Mutations in a minibinder against a fumarylacetoacetate hydrolase family protein

Target, a fumarylacetoacetate hydrolase family protein from an unclassified Polynucleobacter: MKTVIGALLNFQGVWDRYAPIMNQEPHNKPPLYPVLYIKPVNTWRKSGEPIMLPAGIQEIEIGATLGIVIGKTAVQIEEAAAFSYIQGYLIANDVTIAHEKILRPPIKQKCRDSFCPMSEMIIASDIKNPNNFNISVYINDELKLQNSTKNLVRPIAKLLADITKFMTLNEGDVVLVGTPENLPLARAGDKVSIDISCEGKSIGHLVNFVKQELVS

Starting binder: DSDFEWLMKQFVQQMAELGEEIGNPDAAAEYADLFDRVLDRGSDDPDNDAALEFVENQQNYYFDDV

Backbone model:
């Protein structure tokens, strides 16, 4: 079975934005373990397939992220062993309708048809040192965002180890490591490209065109 | 823990209602499956503070009305 699971607040720039309010109601304390959400199967698209804006929605956030494909069942794994559970890496776009509060279940914002484009997977053994992935987002061939997984609150190995303390990860599950701060916005007619590389080696690129859903 | 399981059922019900508003039946079902994985870990290890913290995080960050 394949489930796409995302980690909330896992880029330091995002964490720092919300940190001042984490000890206030309704949050009460900073999260000690990963806060998770899902990109359900209806959201999944390939590179080259359109991203469809729902009726009444004029722009979306481009949630560029790295996907970790789980290669074998992981239960309470040690951080030092975590990379041995990885089958491969992929590029994902956690497409989101902007929302001001993270307190609401993000079903309406994240779980729309086409809201999770994903690239083909690169095999884990093709990446020599998988600790620092550089992320670049282009809209209509103009660079709009650059960031790096070195800025993760929980790096990849720690993220997987912490998740497996409270749930099993199955073969074929995909863990999205988080989305950076200051995500670019896209509109109907835009070409969205996401490139990810590790130590100069590309893991691929993800290209999608944004289209307005036709009201029928 | 029945309170733990009850809270997760409330989360799934709220997500199902939101999914119906957008015509998406898969979101609530996949969340329910994910929460079942958490319950399974909690059952296998009665001292599993991580499972409790996960449920508290879901409540504190996603379900302010529950």
């Amino acid at each position: 079975m394949k489930t796409v699971i995302g980690a909330l607040l896992n880029f330091q720039g995002v964490w720092d934005r919300y940190a001042p309010i984490m000890n206030q109601e309704p949050h009460n304390k900073p999260p000690l373990y990963p806060v998770l959400y899902i990109k359900p199967v209806n959201t999944w698209r390939k590179s080259g397939e359109p991203i469809m804006l729902p009726a009444g929605i004029q722009e979306i956030e481009i949630g560029a992220t790295l996907g970790i494909v789980i290669g074998k069942t992981a239960v309470q794994i040690e951080e030092a062993a975590a990379f041995s559970y990885i089958q491969g890496y992929l590029i994902a776009n956690d497409v989101t309708i902007a929302h001001e509060k993270i307190l609401r279940p993000p079903i309406k914002q994240k779980c729309r048809d086409s809201f999770c484009p994903m690239s083909e997977m690169i095999i884990a053994s093709d990446i020599k040192n998988p600790n620092n992935f550089n992320i670049s987002v282009y809209i209509n061939d103009e660079l709009k965002l650059q960031n790096s997984t070195k800025n993760l609150v929980r790096p990849i190995a720690k993220l997987l180890a912490d998740i497996t303390k409270f749930m099993t990860l199955n073969e074929g599950d995909v863990v999205l490591v988080g989305t950076p701060e200051n995500l670019p916005l896209a509109r109907a007619g835009d070409k969205v490209s996401i490139d990810i590389s590790c130590e100069g080696k590309s893991i691929g690129h993800l290209v999608n065109f944004v289209k307005q859903e036709l009201v029928s | 823990d029945s309170d733990f399981e009850w809270l997760m059922k409330q989360f799934v019900q709220q997500m199902a209602e939101l999914g119906e508003e957008i015509g998406n039946p898969d979101a609530a079902a996949e969340y329910a499956d994910l929460f079942d994985r958490v319950l399974d870990r909690g059952s296998d290890d009665p001292d599993n503070d991580a499972a409790l913290e996960f449920v508290e995080n879901q409540q504190n960050y996603y379900f302010d009305d529950v």

All structures and binding effects here are computed, not measured.

1. In simulations, the variant with L to M at position 18, E to G at 21, Y to L at 31 and L to F at 34 binds far less favorably than the starting binder, which remains the template. Originally, binder L18 and E21 in helix 1 meet target K108, while Y31 and L34 in helix 2 cover target I38. The variant has no reliable pose, so the loss cannot be traced to particular contacts.

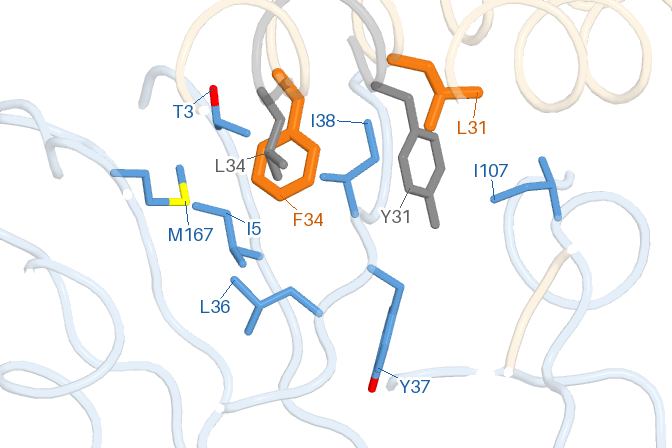
Y to L at 31 and L to F at 34 near target I5, I38 and M167, with old side chains gray, new ones orange and target residues blue. Throughout, dashed lines are the polar contacts of just the one model drawn; the text counts only contacts that most of the models share.

2. With A to V at position 27, predicted binding improves. This helix 2 residue keeps touching target I107 and C111 and now reaches P40, suggesting that the larger branched side chain fills spare nonpolar space. The variant becomes the template.

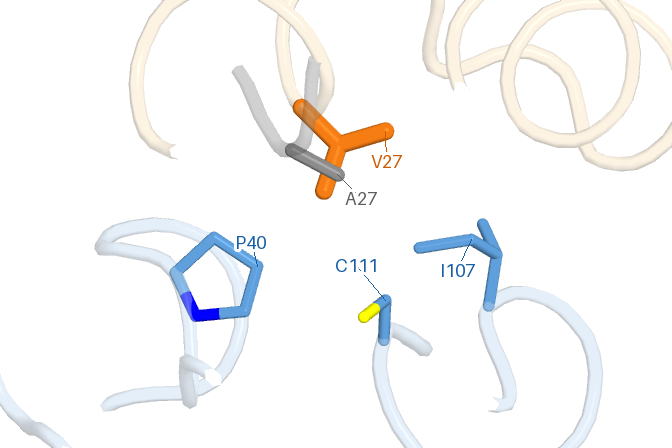
A to V at 27 beside target P40, I107 and C111.

3. With Y to F at position 61, the binder's modelled hold loosens. In helix 3, tyrosine lies against target L9, H27, P31 and V35 and hydrogen-bonds to the K29 backbone. Phenylalanine, lacking the hydroxyl, meets only H27 and L103. In this setting the hydroxyl may help seat the ring, and Y61 stays.

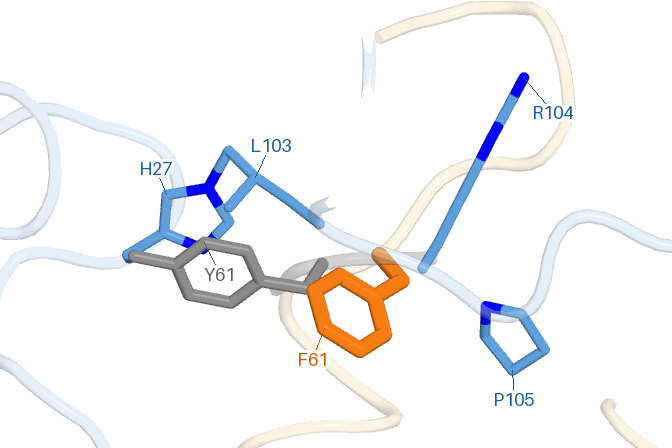
Y to F at 61 near target H27 and L103, with the old binder laid onto the new pose.

4. When N to E at position 57, N to V at 60 and Y to F at 62 are combined, predicted binding gets worse. Within helix 3, E57 adds a hydrogen bond to the target L32 backbone and F62 gains nonpolar contacts, but V60 loses the hydrogen bonds to target H27. That loss may outweigh the gains, and the template stands.

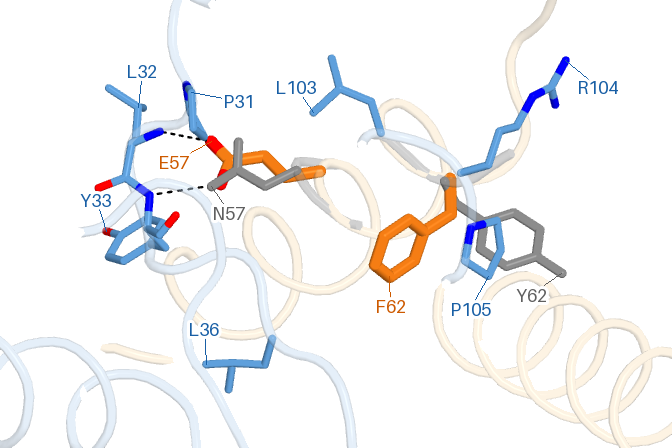
N to E at 57 and Y to F at 62 near target L32, Y33 and P105.

5. With V to Q at position 66, engagement with the target likely fades. Neither side chain makes a lasting target contact from the binder's tail. Binder E30 loses touch with target I38, but the contacts offer no clear explanation. V66 is kept.

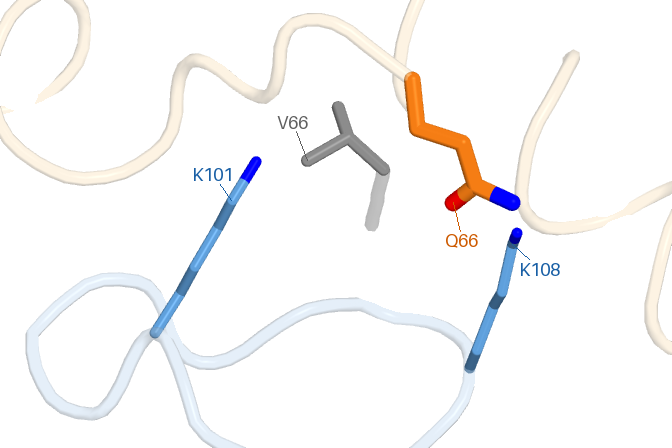
V to Q at 66, with target K101 and K108.

6. For this binder, N to V at position 60 alone is predicted to hinder binding. Valine still touches target H27, but both the side-chain and backbone hydrogen bonds of the asparagine disappear. This suggests that the site favors a polar partner, and that this mutation contributes to the decline in variant 4. N60 stays.

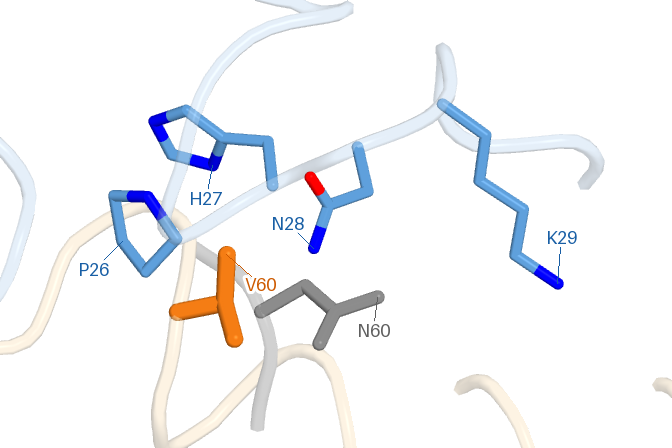
N to V at 60 beside target H27 and N28.

7. In simulations, the variant with A to P at position 50, N to Q at 57 and N to P at 60 binds far less favorably than the template. P50 loses target K165, Q57 gives up the hydrogen bond to the target Y33 backbone, and P60 leaves target H27. Proline lacks a backbone NH and may distort helix 3, although no mutation is isolated here. None is kept.

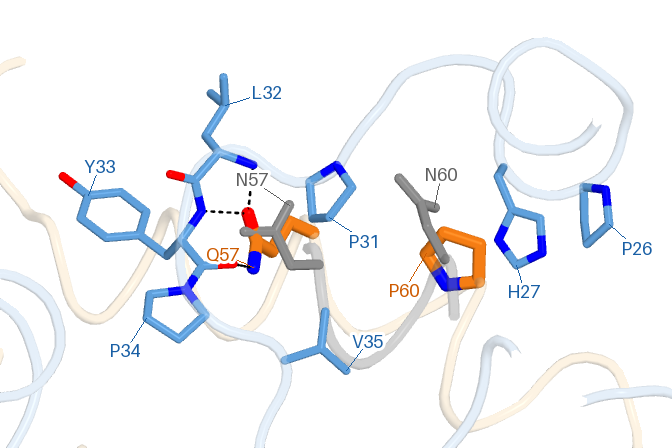
N to Q at 57 and N to P at 60 near target H27, P31 and Y33.

8. With L to K at position 18, R to P at 37 and R to M at 41, predicted binding deteriorates sharply. No dependable pose emerges. In the template, L18 touches target I107, R37 forms a salt bridge with target D173 and hydrogen bonds to T3 and T168, and R41 bonds to target Q76. Added charge at a nonpolar contact, lost polar bonds and proline in helix 2 could all contribute. The template stands.

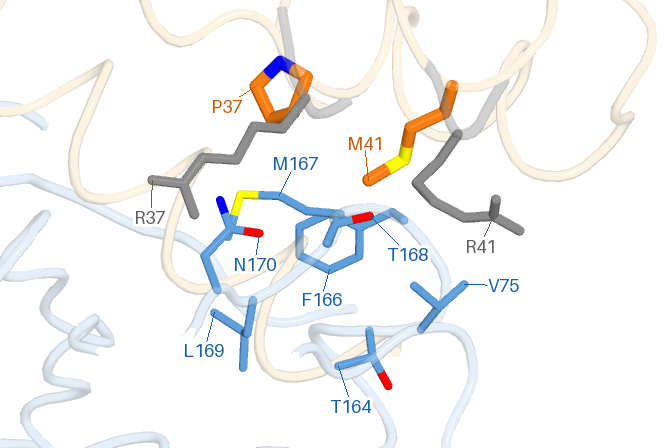
R to P at 37 and R to M at 41 near target F166, M167 and T168, laid onto the earlier design's pose.

9. With Q to Y at position 58, the modelled hold is essentially unchanged. Both residues hydrogen-bond from helix 3 to the target L36 backbone, and the ring adds no steady contact, which may explain the tie. Q58 is retained.

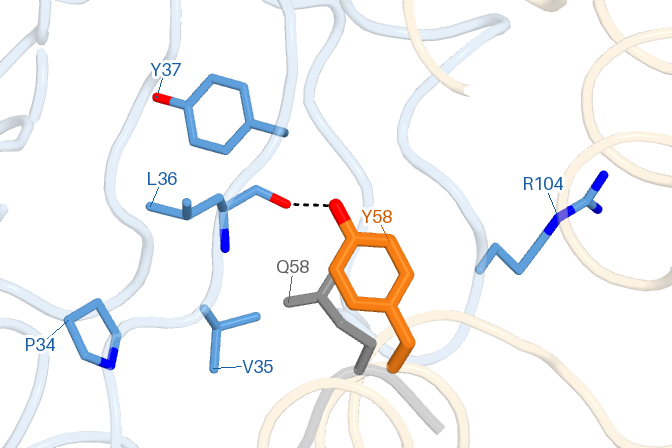
Q to Y at 58 beside target V35 and L36.

10. When it comes to L to E at position 18, I to V at 22, E to Q at 53 and F to S at 54, predicted binding gets much worse. E18 gains a salt bridge with target R104, but Q53 loses one with target K29. The smaller V22 gives up target I107 and C111, and S54 gives up target L36. Reduced nonpolar burial is a plausible cause, and the set is dropped.

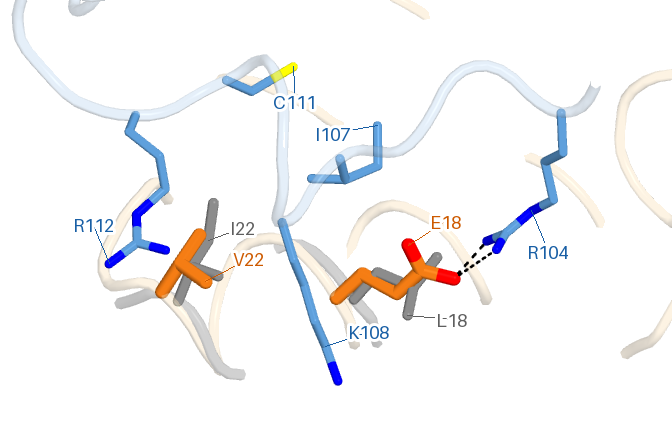
L to E at 18 and I to V at 22 near target R104, I107 and C111.

11. With R to L at position 41, Y to W at 61, Y to F at 62 and D to A at 65, engagement likely intensifies. W61 loses the bond to target K29 but spreads its larger ring to target L8, Y18, M22 and I102. F62 reaches target L8, V35, Y37 and P106. L41 keeps target F166 and M167 without the bond to Q76, and A65 makes no steady contact. Broader hydrophobic contact may explain the gain, which belongs to the whole set. This becomes the template.

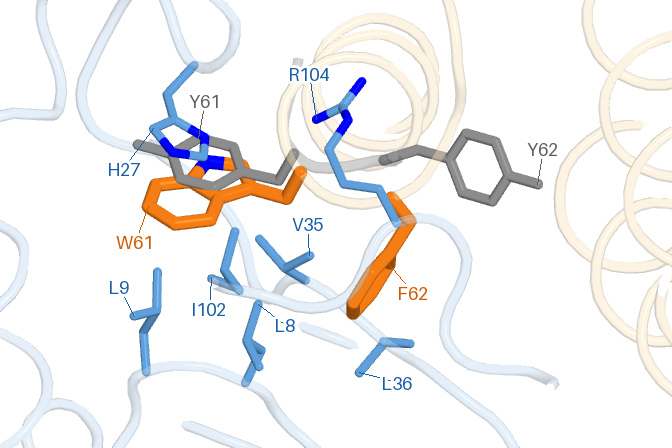
Y to W at 61 and Y to F at 62 among target L8, L9, V35 and I102.

12. For this binder, N to Q at position 48, F to M at 54 and F to Y at 63 together are predicted to hinder binding greatly. In the loop before helix 3, the longer Q48 loses the hydrogen bond to the target K165 backbone. M54 loses target L36, and Y63 trades target R104 and P105 for a backbone bond with L103. Similar chemistry apparently cannot replace the original shapes, and the template stands.

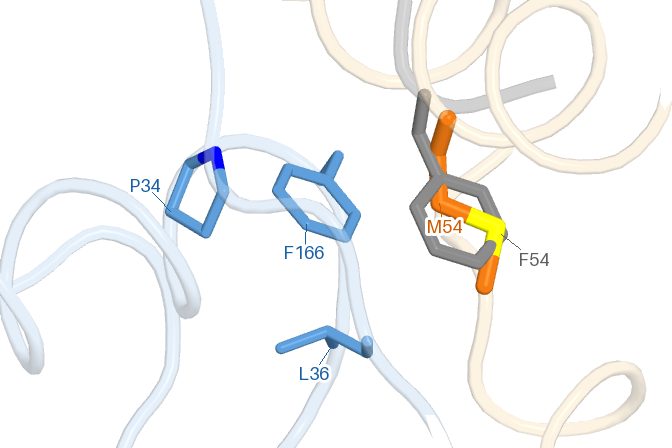
F to M at 54 near target L36 and F166.

13. In simulations, the variant with L to V at position 41, F to A at 54 and F to V at 63 binds far less favorably than the template. V41 still meets target F166 and M167, but A54 no longer reaches target L36, and V63 loses steady contact. Removing the aromatic rings is the likelier cause. Nothing is carried forward.

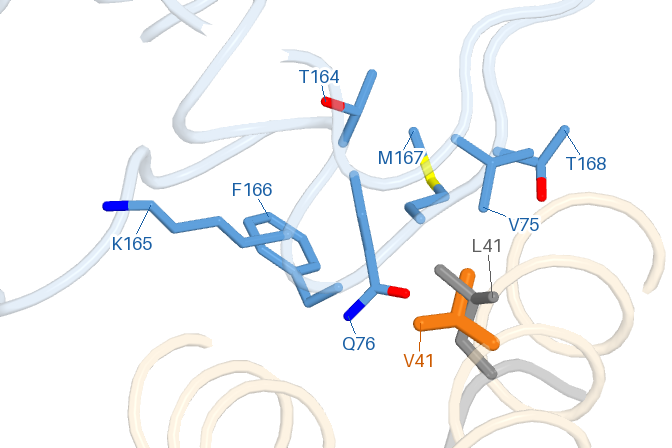
L to V at 41 beside target Q76, F166 and M167.

14. With L to M at position 34, A to M at 51 and N to E at 57, predicted binding persists about unchanged. M34 loses target I5, M51 only grazes target F166 as alanine does, and E57 adds a bond to the target L32 backbone. Gain and loss may cancel, and the template is kept.

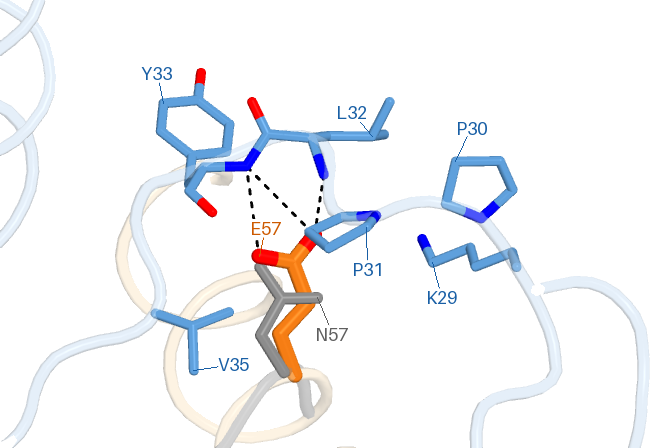
N to E at 57 beside target P31, L32 and Y33.

15. With N to E at position 57, W to F at 61 and D to K at 64, the modelled hold tightens. E57 bonds to the backbones of target L32 and Y33. K64, whose predecessor only brushes target R104, touches target P26 and bonds to its backbone. F61 covers less than tryptophan but meets target L9, M22, V35 and L103. Since F61 alone fares worse than tyrosine in variant 3, its effect may depend on its neighbors, or the other mutations may compensate. All are kept.

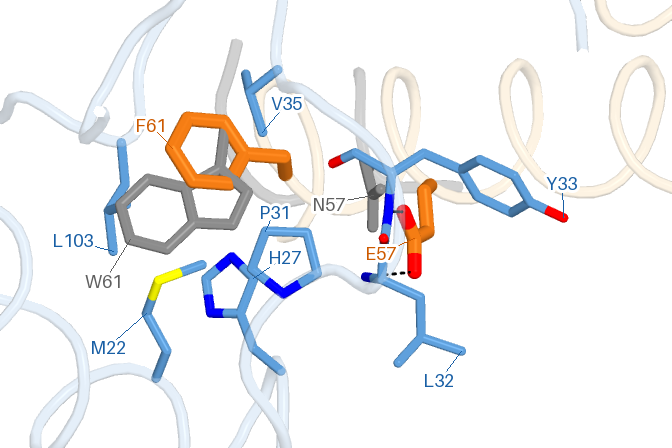
N to E at 57 and W to F at 61 near target M22, L32, Y33 and V35.

Variant 15 is the best design, predicted to bind far better than the start: DSDFEWLMKQFVQQMAELGEEIGNPDVAAEYADLFDRVLDLGSDDPDNDAALEFVEEQQNFFFKAV

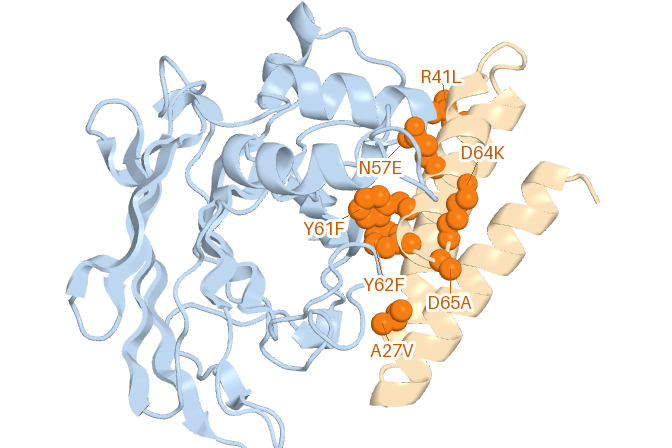
The final complex, with the target pale blue, the binder pale orange and side chains that differ from the start as orange spheres.

The predictions favor a binder that covers several nonpolar patches. Binder L18, I22 and V27 gather around target I107, with valine preferred over alanine at 27. Binder L34 and L41 meet target M167, F54 spans target L36 and F166, and aromatic rings at 61 to 63 cover the surface around target V35 and P105.

Polar groups appear most useful where they have defined partners: binder R37 with target D173, N48 with the target K165 backbone, E57 and Q58 with the target backbone from L32 to L36, N60 with target H27, and K64 with target P26.

The predictions disfavor valine at 60, glutamine at 66 and phenylalanine at 61 as a lone change. They also argue against helical prolines, charge at 18 and replacing F54 or F63, though that evidence comes only from combined mutations.